The target is a PaaI family thioesterase from Sphingomonas. Its binding site combines loops near the N-terminus, neighboring strands, and the end of a helix with the loop that follows it.

Target sequence: MSATGATPADPHFGFAPDPDQPGWMRREAVETGAFIDVFGTMHIRVEASDRVRLRVQPGPQHRNLMAFVHGGFMLALVDQALFAATTAVGIPGAAGGVTIDCATQFLDRARLDVPLDAIVEILRETGRLVFLRGTIEQEGTRVLAFSGTIRKGRVTA

Starting minibinder, 64 residues: SPISDEQLEEFEDAQLRILLNFVKAMLEIAEEEDIPIYEEMIAMIKAQMYRVAARNGESTAGID

In silico complex, binder last:
């Protein structure tokens, strides 16, 4: 039993099939008290052994002063997408992993009323590292490009 | 248990695989007191994957 008694707040609770999107897994927004709450409801789909799509819907709390999606939220989404992709494809050590580097290019303004899709490709896995790249897109328009490297955590069993 | 067999019956094989991978990741970093909870969840998810494979006449190789 978790010491916090956090069964409704446990990050893996609330998973359900999305009835309108076959093959998608949905994690309903719950209040965990942790940073992950910033993303709200998340949808994930493994599109190939090396390709994962993470979808979130920005809201008014994510806006910048010009009423587009705040760049800081976009960067947080990149980091979340790197970990979500490595976990979803079953790479051991993903949960204990750390981001070594992350390079981003903001390509266009991101709109608040359109879902954000982080499309992640796993380029290479070594004994200790995972190399990834991807884009964030809205309705087919690329709003951000990224690359990143994760150092895997220790796996004891 | 944080999940139920009824909830799992709504999942397709692809979704069960994603859920399994996330729970395995949680087990890797789990506190001692939570390990049995995650192990039970893994067992339940695998059992459902076996049921889906049997219903479809498919091999169970690779579920582990």
């Amino acid at each position: 039993m978790s010491a916090t008694g956090a069964t409704p707040a446990d990050p893996h609770f609330g998973f359900a099939p999305d009835p309108d999107q076959p093959g998608w897994m949905r994690r309903e927004a719950v209040e965990t008290g942790a940073f992950i709450d910033v993303f709200g409801t998340m949808h994930i789909r493994v599109e190939a052994s090396d390709r994962v799509r993470l979808r979130v819907q920005p809201g008014p709390q994510h806006r910048n002063l010009m009423a587009f999606v705040h760049g800081g939220f976009m960067l947080a989404l990149v980091d979340q997408a790197l970990f979500a992709a490595t976990t979803a494809v079953g790479i051991p050590g993903a949960a204990g992993g750390v981001t070594i580097d992350c390079a981003t290019q903001f390509l266009d303004r991101a709109r608040l009323d359109v879902p954000l899709d982080a499309i992640v490709e796993i380029l290479r896995e070594t004994g200790r590292l995972v190399f990834l790249r991807g884009t964030i897109e809205q309705e087919g328009t690329r709003v951000l490009a990224f690359s990143g490297t994760i150092r895997k955590g220790r796996v004891t069993a | 248990s944080p999940i139920s067999d009824e909830q799992l019956e709504e999942f397709e094989d692809a979704q069960l695989r994603i859920l399994l991978n996330f729970v395995k990741a949680m087990l890797e970093i789990a506190e001692e007191e939570d390990i049995p909870i995650y192990e039970e969840m893994i067992a339940m998810i695998k059992a459902q994957m076996y049921r889906v494979a049997a219903r479809n006449g498919e091999s169970t190789a690779g579920i582990d």

The starting binder engages mainly through helix 2. Its Q15, N21 and E28 hydrogen-bond to the target backbone, while its I18, F22 and I29 meet largely nonpolar surfaces. All structures and outcomes here are computed rather than measured, so read each effect on binding as a prediction.

## Step 1: F22V, I29D, E33S

After F22V, I29D and E33S, the binder is predicted to bind far more loosely. Binder F22 originally rests against target I44, T87 and A88, and binder I29 against target A95, while E33 in binder helix 3 has no lasting partner. The variant cannot be placed reliably. Lost nonpolar surface is a plausible cause, and the starting design is kept.

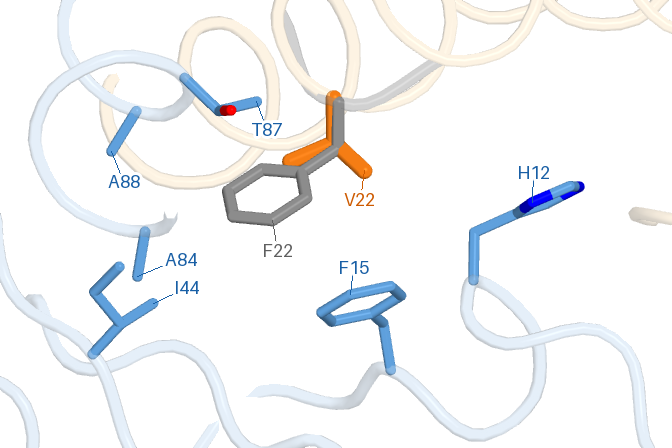
F22V overlaid on the earlier pose near target I44, T87 and A88, with the old side chain gray, the new one orange and target residues blue. These views use one predicted model apiece and draw its polar contacts as dashes; the text follows the consensus of the predictions, so the two can differ.

## Step 2: N21R, F22M, I29V

Relative to the best design so far, N21R with F22M and I29V is expected to bind much worse. Binder N21 normally hydrogen-bonds to the backbone of target A88. Arginine is much longer, methionine lacks a ring and valine is shorter than isoleucine, so any of these helix 2 edits could explain why no clear binding mode emerges. All are dropped.

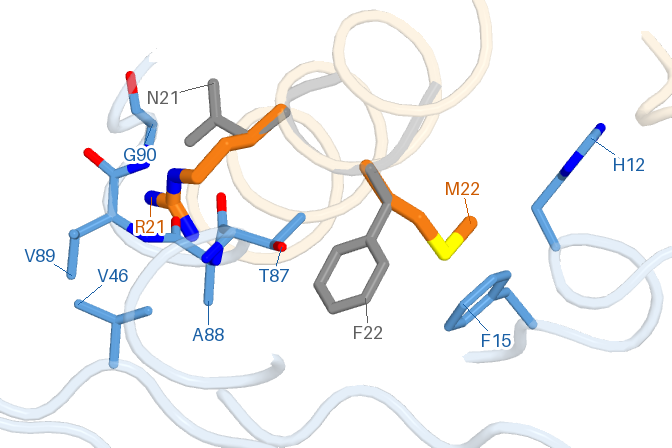
F22M and N21R on the earlier pose, near target F15, T87, A88 and G90.

## Step 3: F22L, E28T, M41T

Swapping in F22L, E28T and M41T is predicted to give a much weaker binder. The edits replace the binder's aromatic ring at 22, its glutamate bonded to the backbone of target G93, and a helix 3 methionine that grazes target F13. The variant's position is uncertain, the effects cannot be separated, and no edit is kept.

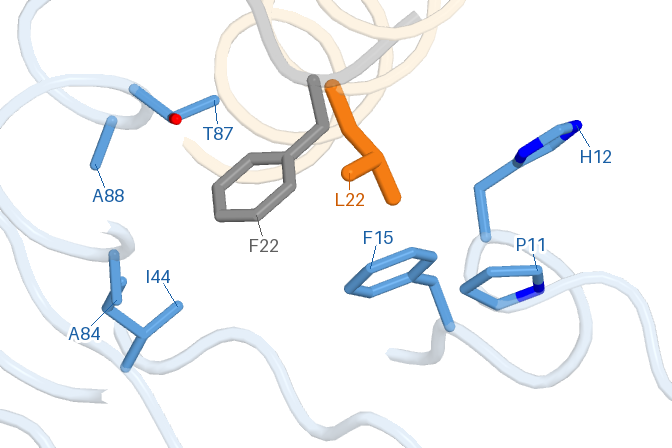
F22L on the earlier pose, among target I44, A84, T87 and A88.

## Step 4: D34Y

After D34Y, the binder is predicted to bind more loosely. D34, in binder helix 3, has no consistent target partner in the starting design, and the variant has no dependable placement. The contacts do not explain the loss, and aspartate stays.

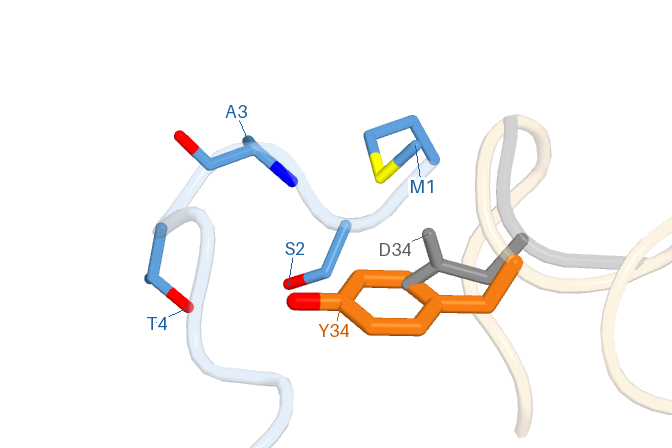
D34Y on the earlier pose, beside target M1, S2, A3 and T4.

## Step 5: Y38I

Relative to the best design so far, Y38I is expected to bind far worse. Y38, in binder helix 3, hydrogen-bonds to target D10. Isoleucine has neither the hydroxyl nor the reach for this, which may be why the model finds no convincing complex. Tyrosine is retained.

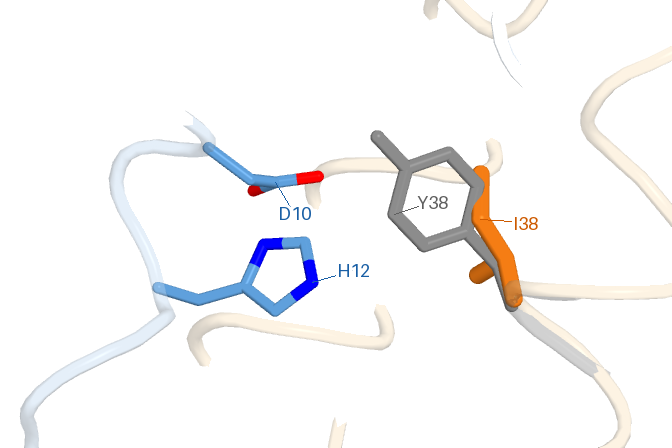
Y38I on the earlier pose, near target D10 and H12.

## Step 6: N21L, E33W, M41I

Swapping in N21L, E33W and M41I leaves a much weaker binder in the model. Of the binder residues replaced, only N21 is well engaged, with target A88 and G90. A leucine side chain cannot form its hydrogen bond, though the helix 3 edits may also contribute to the uncertain docking. The set is discarded.

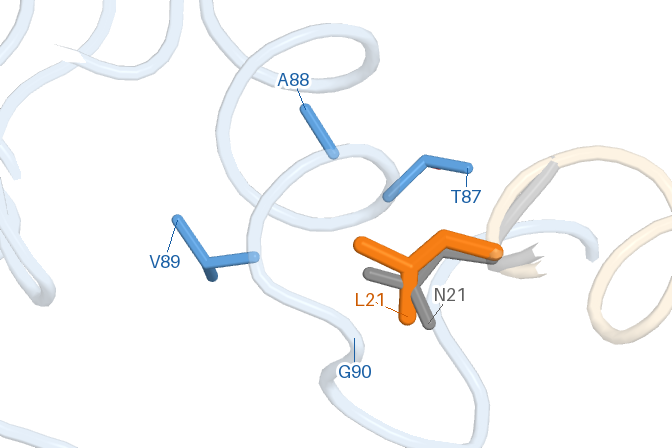
N21L on the earlier pose, beside target T87, A88, V89 and G90.

## Step 7: I29L

After I29L alone, predicted binding is far looser. Binder I29 lies against target A95, whereas the leucine variant has no reliable position. The two side chains are equal in size, so the difference may lie in shape, since isoleucine branches closer to the backbone. Isoleucine stays.

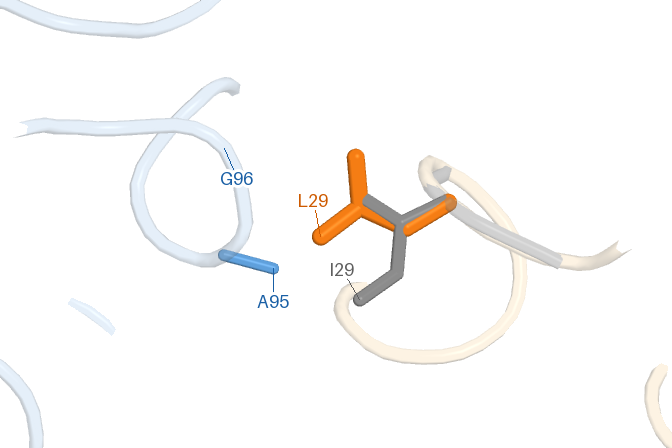
I29L on the earlier pose, next to target A95 and G96.

## Step 8: N21Q

Relative to the best design so far, N21Q is predicted to bind much worse. Glutamine keeps the amide with which binder N21 bonds to the backbone of target A88, but adds a methylene. No clear complex results, suggesting that this bond depends on side-chain length. The edit is dropped.

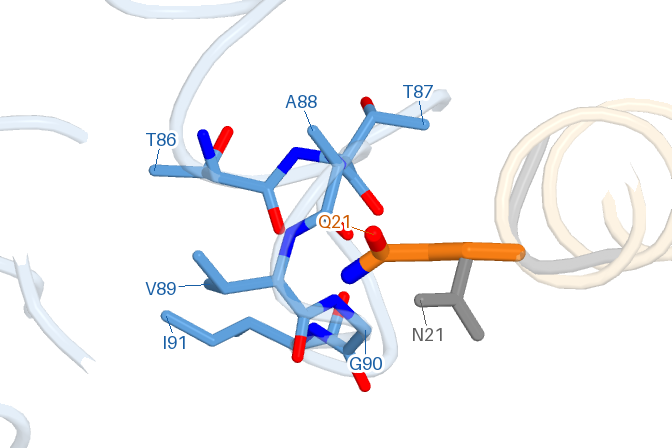
N21Q on the earlier pose, near target A88, V89 and G90.

## Step 9: P2M, Q15I, I18M

Swapping in P2M, Q15I and I18M is expected to weaken binding greatly. Beforehand, binder P2 meets target F13, binder I18 meets target M25 and V46, and binder Q15 bonds to the backbone of target W24. Isoleucine cannot replace that bond, but with no trustworthy placement the cause remains open. None is carried forward.

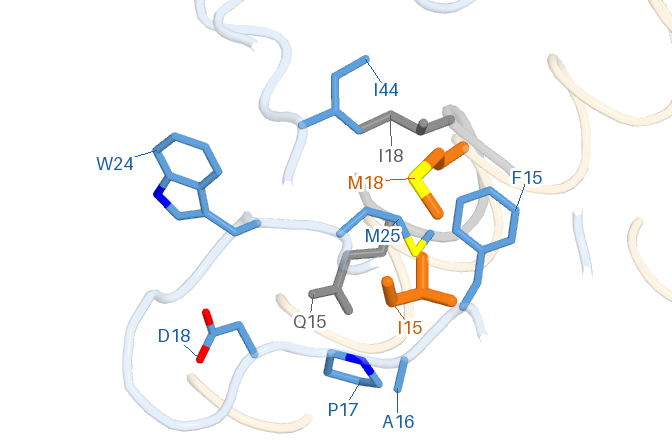
Q15I and I18M on the earlier pose, near target P17, W24 and M25.

## Step 10: I29S, I37Y, M41D

After I29S, I37Y and M41D, the binder is predicted to bind much more loosely. Binder I37 has no regular partner here, while the other edits put polar groups where greasy ones lie near target A95 and F13. Burying those groups could be costly, although the new contacts are uncertain. The starting design remains the best design so far.

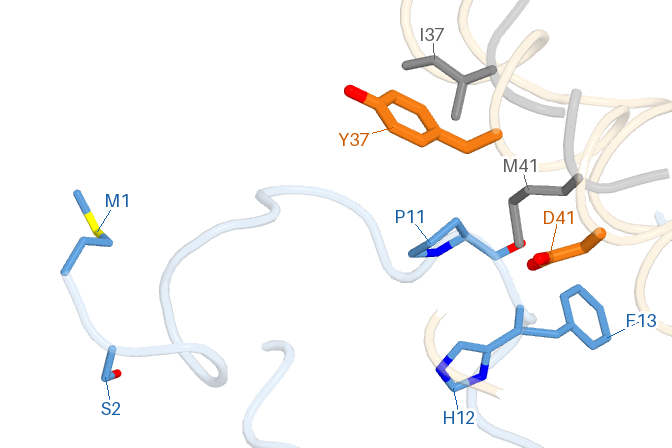
M41D and I37Y with target M1, S2, P11, H12 and F13.

## Step 11: E12D

Relative to the best design so far, E12D is predicted to bind far better. E12, in the binder loop before helix 2, has no stable contact, but aspartate hydrogen-bonds to the backbone of target G23. The binder also shifts, bringing its F22 against target A84 and its Y38 against target P8.

The charge is unchanged, so the gain plausibly comes from a shorter, less flexible side chain holding its carboxylate where the target backbone can use it. E12D is carried forward.

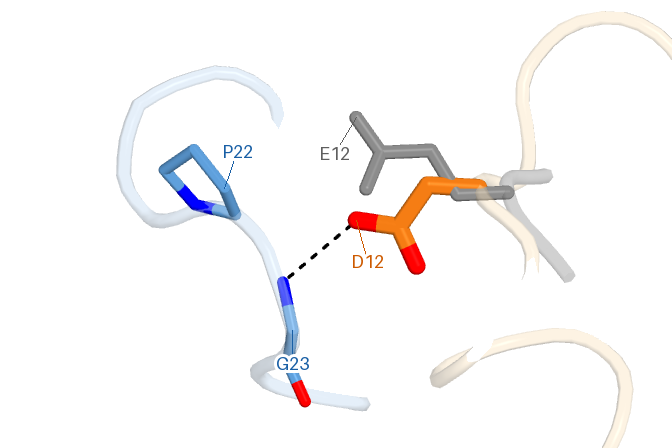
E12D beside target P22 and G23.

## Step 12: F11L, Q15M, Y38L

Swapping in F11L, Q15M and Y38L is predicted to leave a far weaker binder. Binder L11 keeps target P17 but loses A16 and M25, binder M15 loses the bond to target W24, and binder L38 meets target P11 instead of P8.

The binder moves, and its D12 bond to target G23 disappears. New contacts, including binder F22 with target H12 and M25, apparently fail to compensate for the lost bonds and aromatic surface. These edits are dropped.

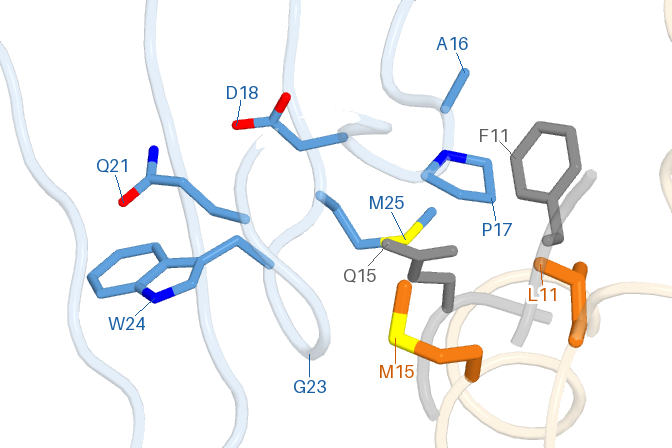
Q15M and F11L among target A16, P17, G23, W24 and M25.

## Step 13: F11V, M26I, A30I

After F11V, M26I and A30I, the binder is expected to bind far more loosely. Binder loop residue F11 spans target A16, P17 and M25, whereas binder M26 only brushes target A95 and binder A30 has no persistent contact. Losing the ring may matter, but the variant cannot be docked with confidence and no edit is isolated. None is kept.

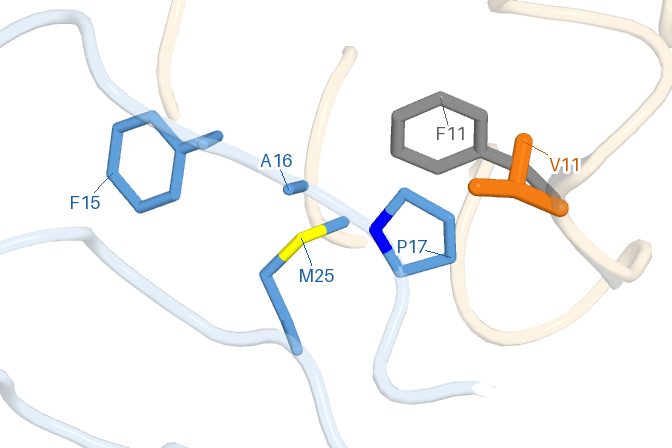
F11V on the earlier pose, near target A16, P17 and M25.

## Step 14: Q15D, N21R, Y38L

Relative to the best design so far, Q15D with N21R and Y38L is predicted to bind much worse. The binder amides that bond to target W24 and A88 become charged groups of different lengths, and the ring against target P8 is removed. Any of these could account for the poorly defined complex, and all are discarded.

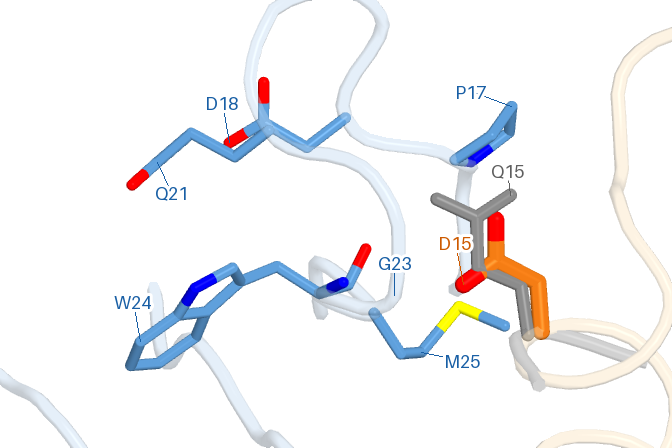
Q15D on the earlier pose, near target P17, G23, W24 and M25.

## Step 15: E10D, A25G, I29K

Swapping in E10D, A25G and I29K gives a much weaker binder by prediction. Binder E10, in helix 1, touches target P17, and binder A25 and I29 lie near target A95. Glycine may destabilize helix 2, and lysine brings charge to a nonpolar contact, but there is no reliable placement to check either idea. The E12D design stands.

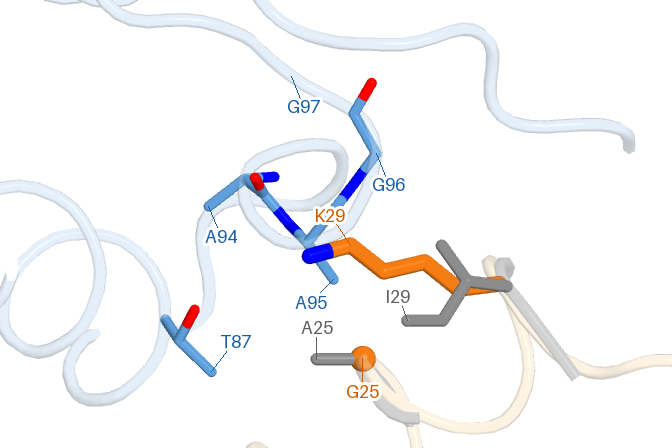
I29K and A25G on the earlier pose, near target T87, A95 and G96.

## Step 16: I18M, L19F, M26E

After I18M, L19F and M26E, the binder is predicted to bind tighter. All three sit in binder helix 2. M18 keeps target M25 and V46 and adds R45, while binder F19 trades target F15 for A16, P17 and M25. Binder position 26, previously just skimming target A95, now lies against target P11, H12 and F13 and hydrogen-bonds to the backbone of H12, F13 and G14.

As the binder shifts, its Q15 gains bonds to the backbone of target D18 and Q21, and its F11 gives up target A16 and M25. This step alone cannot divide the credit, and all three edits are carried forward.

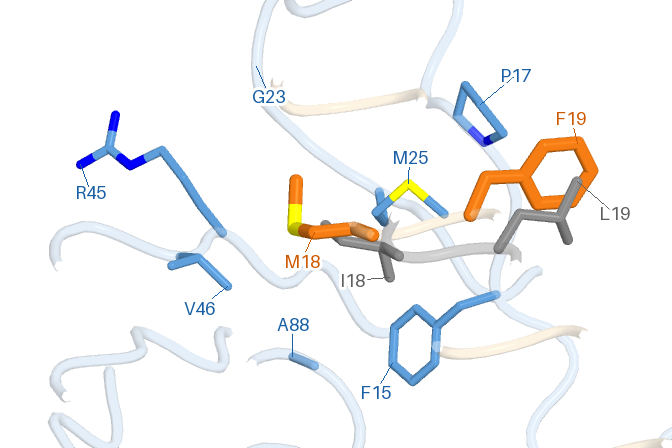
I18M and L19F among target F15, P17, M25, R45 and V46.

## Step 17: I29V

Relative to the best design so far, I29V is expected to bind about the same. The binder's valine loses target H12 but still reaches A95. Unlike the leucine tried in the starting design, it shares isoleucine's branching near the backbone, which may be what this position needs. With no clear gain, I29 stays.

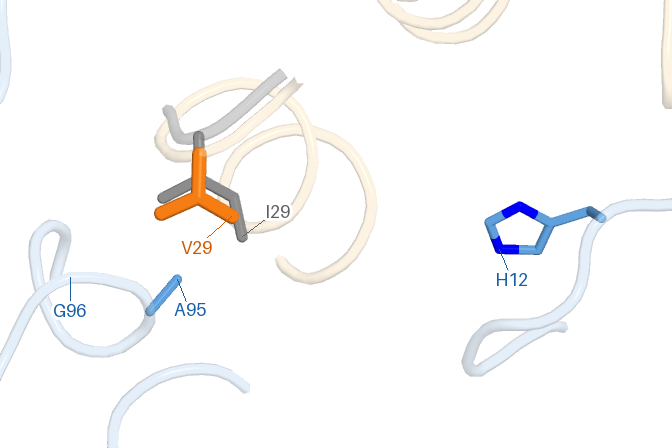
I29V near target H12, A95 and G96.

## Step 18: D34Y

Swapping in D34Y is predicted to leave an about equally good binder. In this design, binder D34 touches target P8 and bonds to the backbone of A9. Tyrosine simply rests against A9, and some helix 2 contacts with target P11 and F13 fade. The new packing may offset those losses, and the contrast with step 4 suggests that the edit's effect depends on its background. D34 is retained.

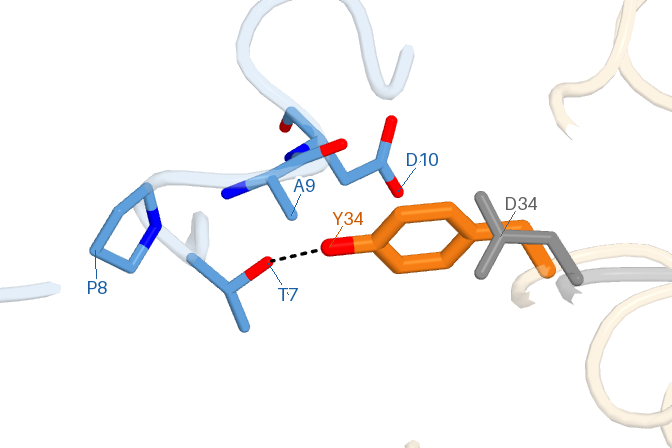
D34Y beside target T7, P8, A9 and D10.

## Step 19: E26M

After E26M, the binder is predicted to bind far more loosely. Restoring the binder's methionine keeps contact with target F13 but removes the bonds to the backbone of H12, F13 and G14. Binder E28 also loses target V155, and binder I29 loses target H12.

This reversal isolates position 26 and points to glutamate as a major source of the gain in step 16, probably because a carboxylate can accept hydrogen bonds from successive backbone NH groups. E26 stays.

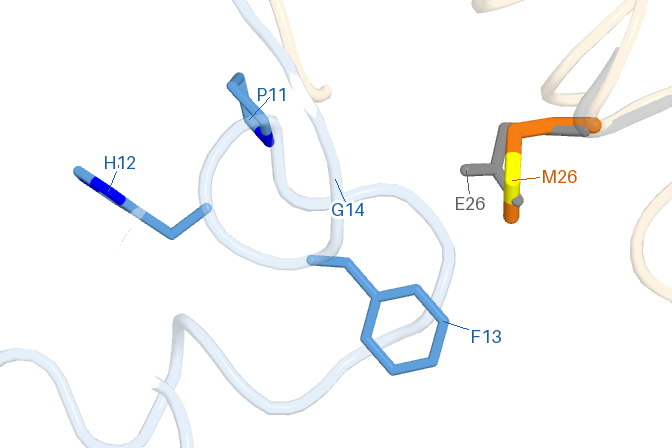
E26M beside target P11, H12, F13 and G14.

## The final design

The best design overall comes from step 16 and carries E12D, I18M, L19F and M26E. It is predicted to bind far better than the start, and its interface is modeled with confidence.

Final sequence: SPISDEQLEEFDDAQLRMFLNFVKAELEIAEEEDIPIYEEMIAMIKAQMYRVAARNGESTAGID

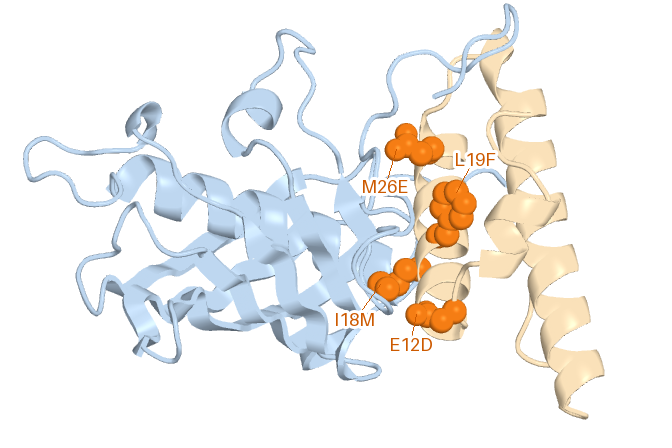
The whole final complex, with the target pale blue, the binder pale orange and side chains that differ from the start as orange spheres.

## What this target wants from a binder

The predictions favor polar side chains sized to reach exposed target backbone. Single edits give the clearest evidence: aspartate at binder 12 for target G23, glutamate at binder 26 for target H12 through G14, and asparagine at binder 21 for target A88. Binder Q15 and E28 also bond to the backbone, though they are only edited alongside other positions.

Around these bonds, the models favor close nonpolar packing. Binder F22 sits among target F13, F15, I44, T87 and A88, and binder F11 covers target P17. Binder M18 and F19 meet target M25, although neither is shown to help by itself. Binder 29 suits isoleucine or, in the final background, valine against target A95, and binder 38 favors tyrosine near target P8. Binder 34 accepts aspartate or tyrosine in the final design.

The predictions argue against lengthening binder D12 or N21, replacing E26 with methionine, or putting leucine at 29. Every variant that removes the ring from binder 11, 22 or 38 also has much weaker predicted binding, though usually with other edits present. Even conservative edits deserve care here, since a single methylene can greatly change the predicted outcome.